# Design review: a nanobody against an RNA-binding S4 domain-containing protein

The starting design is a 116-residue nanobody (VHH) modelled against strands, loops and helices of an RNA-binding S4 domain-containing protein from Burkholderiales.

Target sequence: MEKENVRIDKWLWAARFFKTRSLAQDAVERGRVRIGGEPVKPARAVKMNDRIMIDNGSDRWEVIVAAISGSRGPAPVARTLYFETDESIARRENDKAARRLYPEPSMDIKGRPTKRDRRAMERVGEE

Starting design: QLQLVESGGGLVQAGGSLRLSCTASGSTSLMGWFRQGPGKEREFVAVINWLLDRTYYVDSVKGRFTISRDNAKNTLYLQMNSLKSEDTAVYYCAAKSEVSPSKFYWGKGTRVTVSS

Folding the sequences together gives this model.
Amino acid sequence: MEKENVRIDKWLWAARFFKTRSLAQDAVERGRVRIGGEPVKPARAVKMNDRIMIDNGSDRWEVIVAAISGSRGPAPVARTLYFETDESIARRENDKAARRLYPEPSMDIKGRPTKRDRRAMERVGEE
Amino acid sequence: QLQLVESGGGLVQAGGSLRLSCTASGSTSLMGWFRQGPGKEREFVAVINWLLDRTYYVDSVKGRFTISRDNAKNTLYLQMNSLKSEDTAVYYCAAKSEVSPSKFYWGKGTRVTVSS
């Protein structure tokens, strides 16, 4: 009997919220990933309809699981693993609007190497 | 902008059937149905994912509900059979646009009431 048992850290990587499994696991361990307002363990199995809050360092997301997969496919496929809530979309769009009113002088360099920022652009669905 | 228009809701006796429809104004990679009962959170019902070629249902509707599509009409259906009072909710169509890959769109909802 085949069982769809995918750990949340693996699912987060498969959905492209984090570039690597290690980054996903670390974010979960630090309480940056929550279900029902509570931090979860990296090995927590993902279920359909889970409502997951994700802080990936650059943005805060709230998503509803729409598929259980541990395979990291191309970005268009990864984006179909979840639905983003209306509240999450509104918050992120409001943040974009605020940036247009008050543009920042430079790209954000959060202690990353100066090889500029492809990683920040690979957070889920922004491309 | 992707627009979603639901129809087919109404009042039905327990044991009865309804078919919900949702027409999308553009190309989608994912469409599905969610519902929100009185005083409850919105919950997943069924989704069809064209890119994964997969269909998912919440356990409480398996065997009773069938999700399907008509690509020629750009329309998603939910056939609901053997309805129970617990199925009473506003049913929302949801879709992910193929053109704007980070965005999800929701319809206004269609009300389904199941009476004894």
């Amino acid at each position: 009997m085949e069982k769809e048992n995918v750990r949340i850290d693996k699912w987060l990587w498969a959905a492209r919220f984090f570039k690597t499994r290690s980054l996903a696991q670390d974010a979960v361990e630090r309480g940056r990933v929550r279900i029902g307002g509570e931090p979860v363990k990296p090995a927590r199995a993902v279920k359909m309809n889970d409502r997951i809050m994700i802080d990936n360092g650059s943005d805060r997301w709230e998503v509803i699981v729409a598929a259980i997969s541990g395979s990291r496919g191309p970005a268009p496929v990864a984006r179909t693993l979840y639905f983003e809530t209306d509240e999450s979309i509104a918050r992120r769009e409001n943040d974009k609007a605020a940036r247009r009113l008050y543009p920042e002088p430079s790209m954000d360099i959060k202690g990353r190497p100066t090889k500029r920022d492809r990683r920040a652009m690979e957070r889920v669905g922004e491309e | 902008q992707l627009q979603l228009v639901e129809s087919g809701g109404g009042l039905v006796q327990a044991g009865g059937s309804l078919r919900l429809s949702c027409t999308a104004s553009g190309s989608t990679s994912l469409m599905g149905w969610f519902r929100q009962g009185p005083g409850k959170e919105r919950e997943f019902v069924a989704v069809i994912n064209w890119l994964l070629d997969r269909t998912y249902y919440v356990d409480s509707v398996k065997g009773r509900f069938t999700i399907s599509r008509d690509n020629a009409k750009n329309t998603l259906y939910l056939q609901m059979n053997s309805l129970k009072s617990e199925d009473t909710a506003v049913y929302y169509c949801a879709a992910k646009s193929e053109v704007s890959p980070s965005k999800f769109y929701w319809g206004k909802g269609t009300r389904v009431t199941v009476s004894s």

Numbering runs sequentially along each chain and follows no antibody scheme. All structures and changes in binding described here are computed, not measured.

Binder residues L30, F34, V47, A94 and F104 gather around target F83. Beside them, binder N49, L51, L52 and K96 meet the target helix that carries P76, V77, R79 and T80. Binder F44 and Y56 rest on target M48, while binder W106 reaches target D86. Each variant is made from, and compared with, the best design so far, called the parent.

## N49Y

Binder N49 hydrogen-bonds to both the side chain and the backbone of target T80. Replacing it with tyrosine gives an interaction that is predicted to lose strength against the parent. The variant cannot be placed reliably, but a large ring probably cannot reproduce the bonds of a short amide. N49 stays.

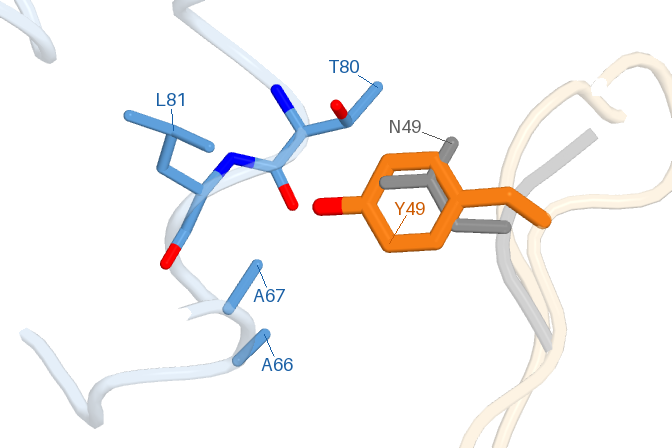
N49Y laid onto the parent's pose, with the old side chain in gray, the new one in orange, and target A66, A67, T80 and L81 in blue. Each close-up shows one of several predicted models, with close polar atoms joined by dashes; a bond that most other predictions lack is treated as absent in the text.

## L30S

Binder L30 lies against target T80 and F83. With the change to a small, polar serine, predicted binding holds steady.

S30 only grazes T80, and some packing is lost elsewhere, including binder V47 on target F83. Binder E41 and R54 gain salt bridges to target R51 and E4, respectively, which may offset the loss. The parent keeps L30.

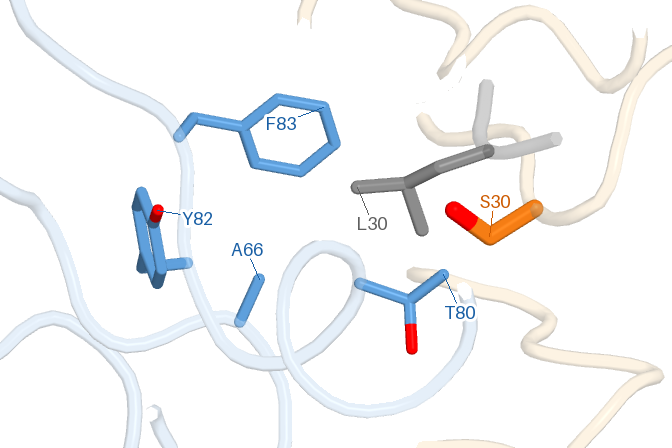
L30S beside target A66, T80, Y82 and F83.

## L52D and F104D

Aspartates replace binder L52, which touches target V77, and binder F104, which lies across target Y82, F83 and E84. The takeaway for this pair is that predicted binding stays about level.

D52 finds no lasting partner, and binder N49 loses its bonds to target T80. However, D104 still meets F83, and binder D104 and K96 hydrogen-bond to the target backbone at E84 and Y82. The new polar contacts may balance those lost. Neither change is kept.

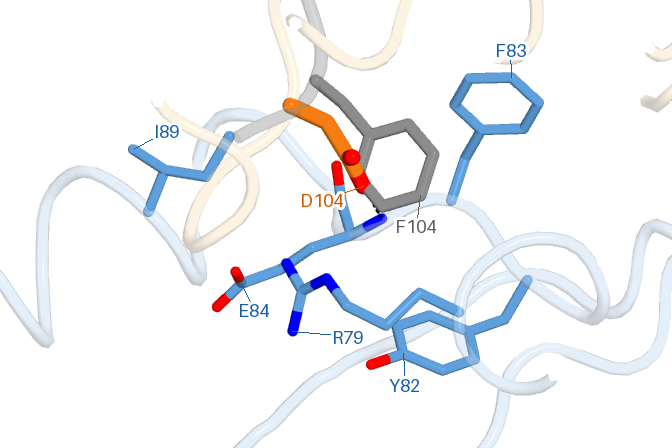
F104D among target R79, Y82, F83, E84 and I89.

## Y56F

Binder Y56 rests on target loop residues M48 and A67, and phenylalanine removes only its hydroxyl. The modelled complex is likely looser than with the parent. No dependable pose emerges, and Y56 shows no hydrogen bond to the target, so the contacts do not explain the loss. The change is dropped.

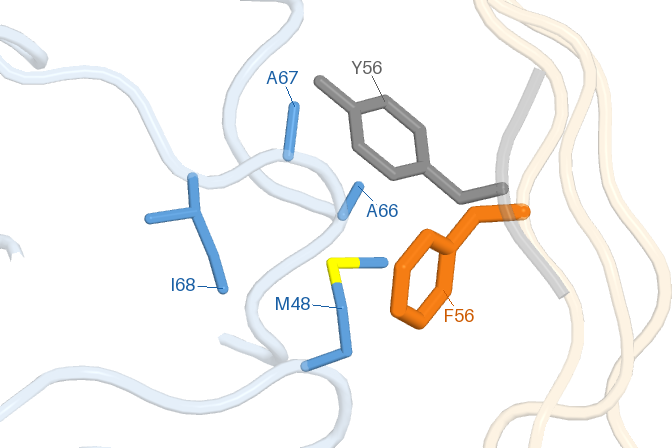
Y56F near target M48, A66, A67 and I68.

## A94I

Binder A94 touches target F83 with its methyl group. Following the change to isoleucine, the complex is predicted to be about equally stable. I94 still contacts F83, but binder V47 no longer does, so the added bulk may simply trade one contact for another. A94 stays.

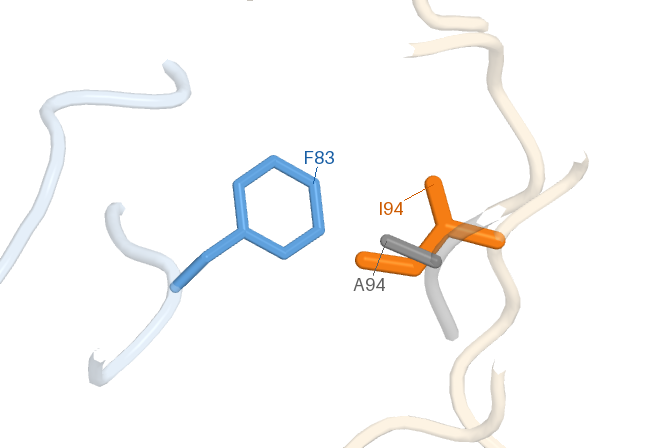
A94I next to target F83.

## S102Q and F104Y

Binder S102 only brushes target R79, E84 and R92, while binder F104 covers target Y82, F83 and E84. With glutamine and tyrosine in their places, the predicted interaction gains strength over the parent.

Q102 settles against R79. Y104 keeps the ring's packing and adds hydrogen bonds to Y82 and the R79 backbone, and binder R54 bonds to the backbone of target I68. Adding polar anchors without giving up packing is a plausible benefit, though this variant alone cannot divide the credit. Both changes carry forward in the new parent.

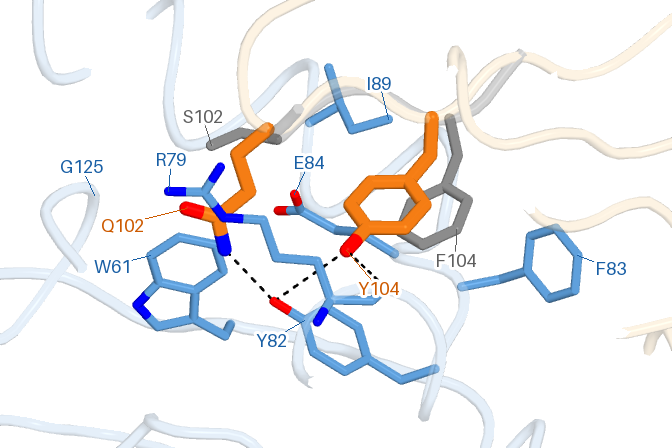
S102Q and F104Y with target residues including R79, Y82, F83 and E84.

## L30V

Valine shortens the binder leucine that sits on target T80 and F83. With L30V, computed binding weakens, and the pose is uncertain. Because the smaller serine was tolerated in the earlier parent, lost reach is an incomplete explanation; valine's branching next to the backbone may fit poorly here. L30 is retained.

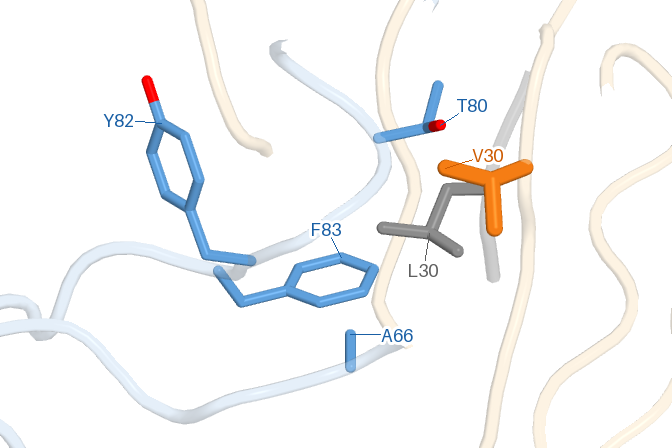
L30V beside target A66, T80, Y82 and F83.

## Y56W

Tryptophan enlarges the binder ring that lies on target M48 and A67. The takeaway for Y56W is that predicted binding deteriorates sharply. There is no trustworthy pose to inspect, but the double ring may be too bulky for these loops. The parent is unchanged.

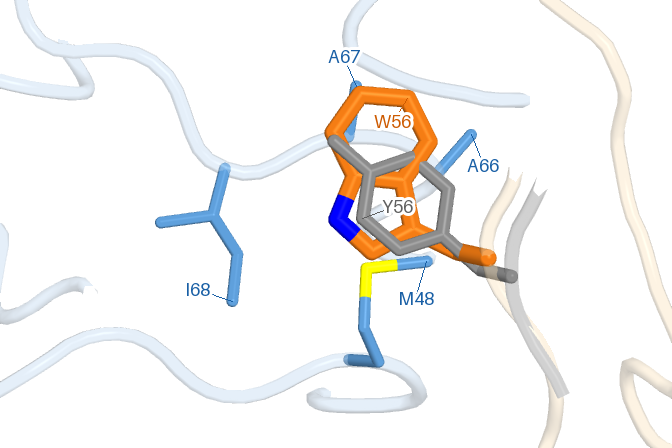
Y56W near target M48, A66, A67 and I68.

## L30R

Arginine puts a long, charged side chain where binder L30 meets target T80 and F83. The modelled complex is likely far looser than with the parent, and it has no well-defined arrangement. A positive charge would plausibly be costly to bury beside F83, especially with target R79 nearby. The change is discarded.

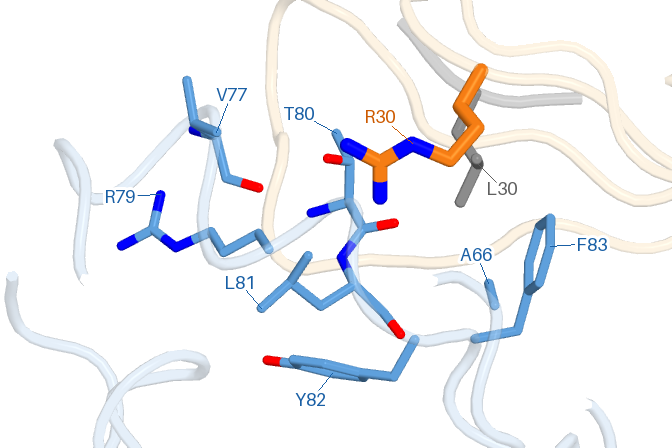
L30R laid onto the parent's pose, with target residues including R79, T80 and F83.

## N49D

Aspartate keeps the shape of binder N49, which hydrogen-bonds to target T80, but swaps its amide for an acid. Following N49D, the complex is predicted to be less stable, and its contacts cannot be assigned. Aspartate lacks the amide's hydrogen-bond donor, so this result and N49Y together suggest that both size and bonding pattern matter. N49 remains.

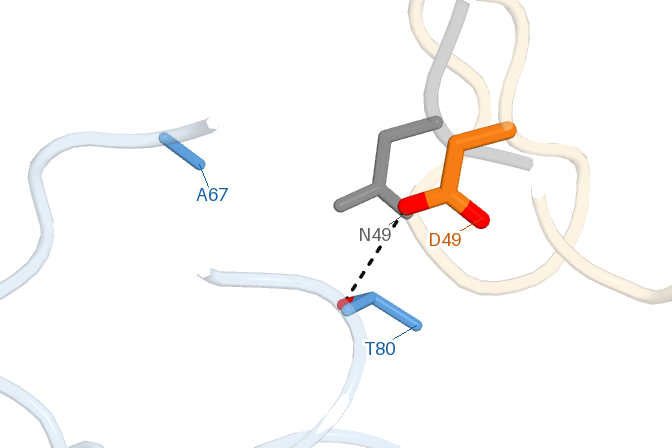
N49D beside target A67 and T80.

## G32M

Binder G32 has no side chain and makes only glancing contact with target F83. The interaction made by the methionine variant is predicted to lose strength against the parent. No pose is convincing, but a likely reading is that glycine leaves room for the target's ring and methionine crowds it. G32 stays.

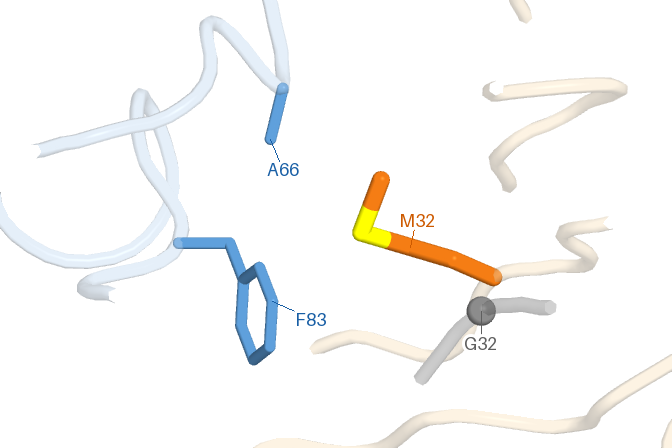
G32M next to target A66 and F83.

## S29E

Binder S29 sits at the edge of the interface, just reaching target T80. With glutamate there, predicted binding weakens.

E29 only skims target P76. Elsewhere, binder R54 loses its hydrogen bond to the target I68 backbone, and binder Y104 loses one to target Y82. The new charge seems to earn nothing that would repay those losses, and the change is not kept.

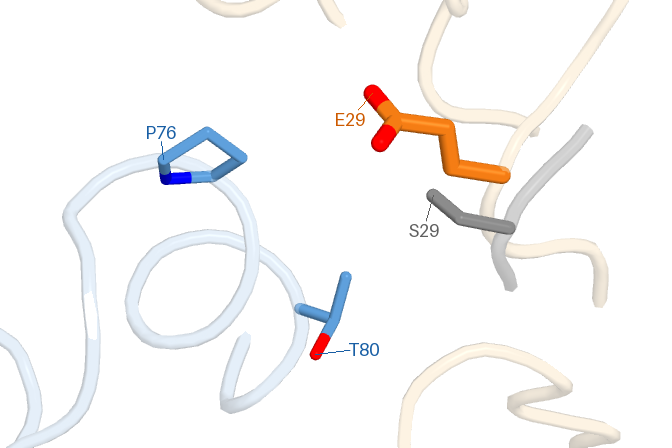
S29E near target P76 and T80.

## G32E and A94D

Acids replace binder G32, which grazes target F83, and binder A94, which rests against it. Here the takeaway is a steep fall in predicted binding. The variant has no reliable pose. Burying negative charges around a nonpolar ring is the probable cost, although neither change can be singled out. Both are dropped.

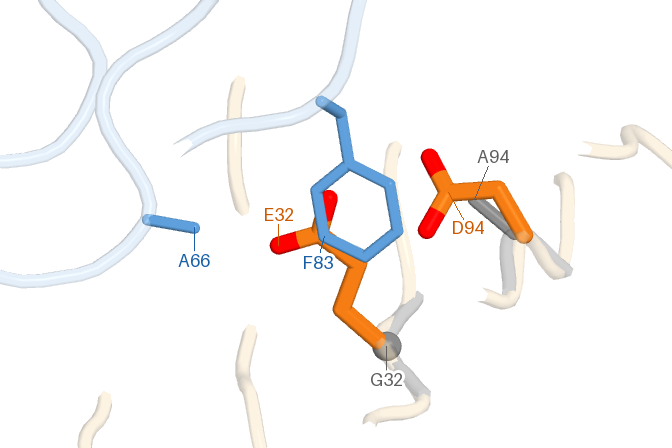
G32E and A94D laid onto the parent's pose beside target A66 and F83.

## Y56I

Isoleucine replaces the binder ring on target M48 and A67 with a compact aliphatic group. The modelled complex is likely tighter than with the parent.

I56 keeps contact with M48, and binder L51 picks up packing against target P76. Since phenylalanine and tryptophan both fare worse than tyrosine, the benefit probably comes from shape more than hydrophobicity: a smaller side chain may let the neighboring binder loop settle. This variant becomes the parent.

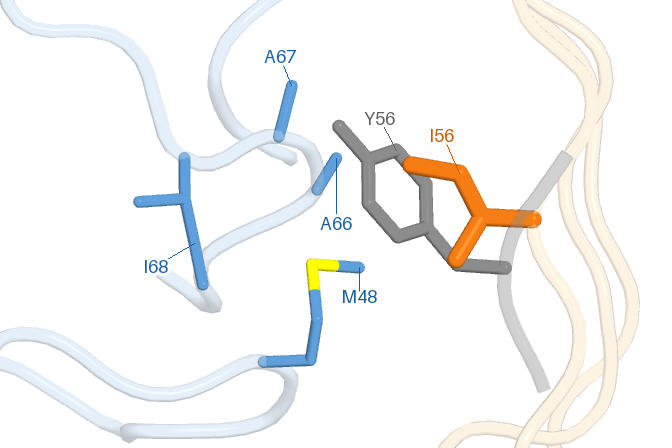
Y56I near target M48, A66, A67 and I68.

## K96L

Binder K96 lies against target R79 and T80, bringing its positive charge near the arginine's. Following the change to leucine, the complex is predicted to be more stable.

L96 touches the same residues, while binder N49 gains packing on target T80 and binder Q102 on target P76. Some polar contacts go, including the salt bridge from binder K103 to target E93 and the N49 bond to the T80 backbone. Relief of charge repulsion, with packing preserved, probably outweighs them. K96L carries forward.

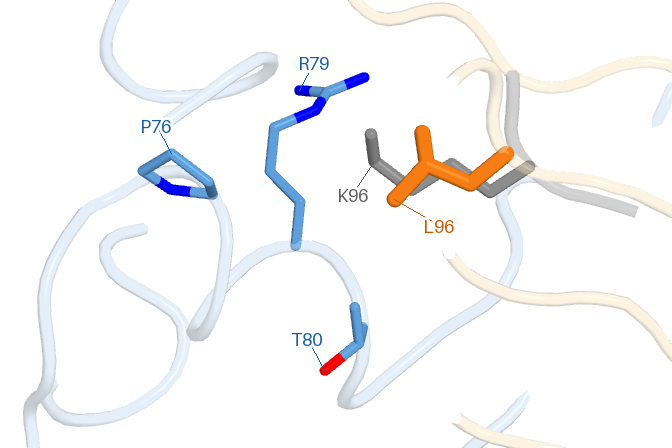
K96L beside target P76, R79 and T80.

## Q102S

Binder Q102 touches target P76 and R79 and makes a backbone hydrogen bond to R79. With the original serine restored, the predicted interaction keeps the strength of the parent.

S102 retains the backbone bond and trades the packing for another hydrogen bond to R79. This suggests that F104Y supplied most of the earlier paired gain, although the surrounding design has since changed. The parent keeps Q102.

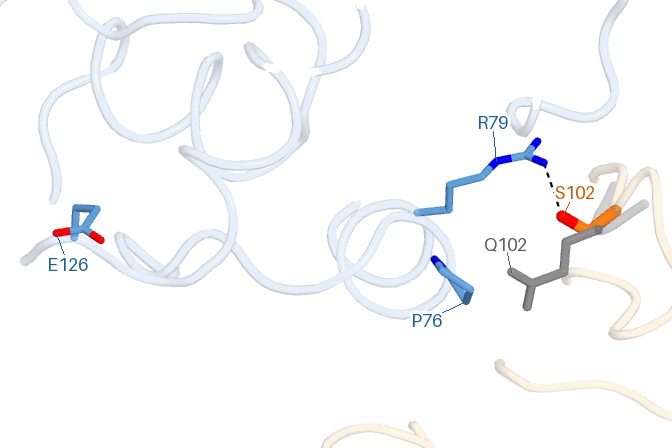
Q102S with target P76, R79 and E126.

## Y104W

Binder Y104 spans target R79, Y82, F83 and E84 and hydrogen-bonds to the backbone at R79 and Y82. With tryptophan, computed binding weakens greatly.

W104 still covers Y82, F83 and E84, but the backbone bonds disappear and the binder moves on the target. Phenylalanine and aspartate were both accommodated here, so excess bulk probably adds to the cost of losing the hydroxyl. Y104 stays.

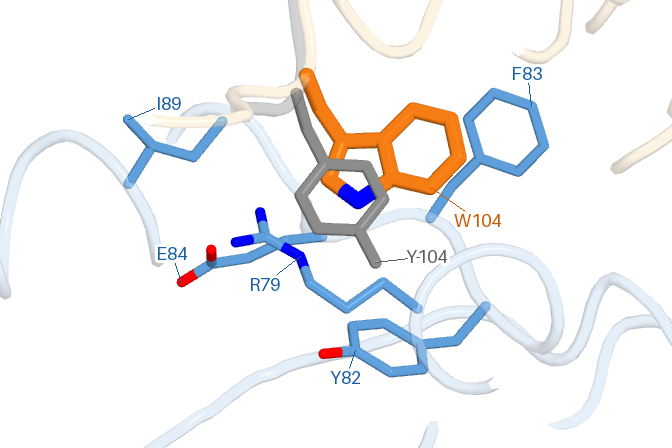
Y104W among target R79, Y82, F83, E84 and I89.

## M31L and A94Y

Leucine replaces binder M31, which only brushes target F83, and tyrosine replaces binder A94, which sits against it. The takeaway is that predicted binding deteriorates severely.

Neither new residue holds a contact with the target. Binder L30 and V47 come away from target F83, and binder L96 from target R79. Tyrosine may overfill the space around F83, but its effect cannot be separated from that of M31L. Neither change is kept.

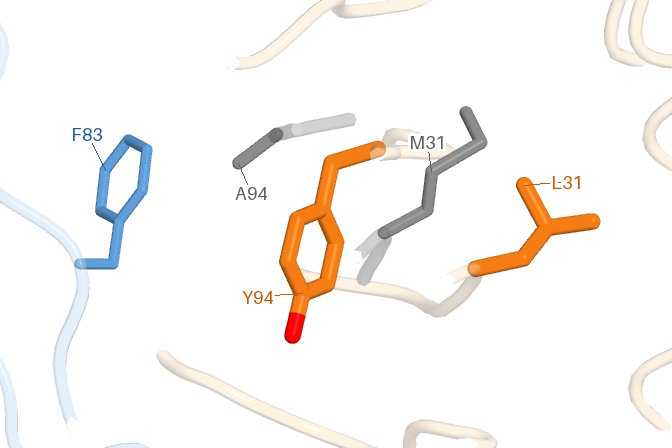
M31L and A94Y near target F83.

## The final design: Y56I, K96L, S102Q and F104Y

The best design overall carries Y56I, K96L, S102Q and F104Y. It is predicted to bind far better than the starting design, with moderate confidence in the modelled interface.

Final design: QLQLVESGGGLVQAGGSLRLSCTASGSTSLMGWFRQGPGKEREFVAVINWLLDRTIYVDSVKGRFTISRDNAKNTLYLQMNSLKSEDTAVYYCAALSEVSPQKYYWGKGTRVTVSS

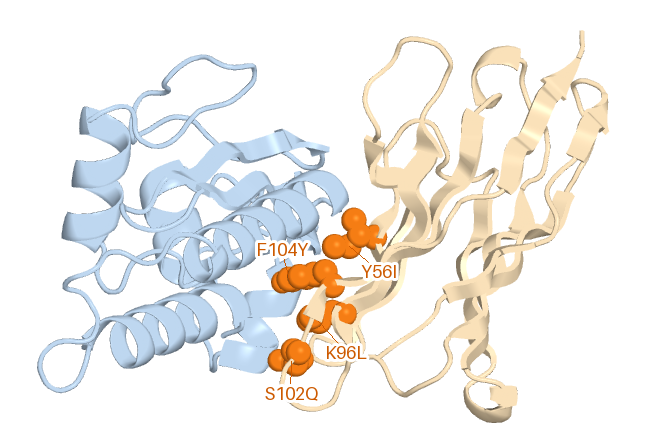
The whole final complex, with the target in pale blue, the binder in pale orange, and the side chains that differ from the start as orange spheres.

## What this target wants from a binder

The predictions favor a nonpolar pocket for target F83, lined by binder L30, F34, V47, A94 and Y104, with G32 left small. At binder position 104 they favor tyrosine, which combines packing with hydrogen bonds to the target backbone. Along the target helix, they favor asparagine at binder position 49 for target T80, and leucine over lysine at position 96 beside target R79. Against the target's M48 and A67 loops, isoleucine at binder position 56 does better than any aromatic tried.

Binder position 102 accepts glutamine or serine, and serine at 30 and isoleucine at 94 are each tolerated in the starting design. Binder E41, R42, F44 and W106 add polar contacts around target N49, R51, E84 and D86, though their importance is untested.

The predictions disfavor tryptophan at binder positions 56 and 104, arginine or valine at 30, tyrosine or aspartate at 49, and glutamate at 29. They also go against methionine at 32 and the paired changes that bring acids or a large ring into the pocket for target F83.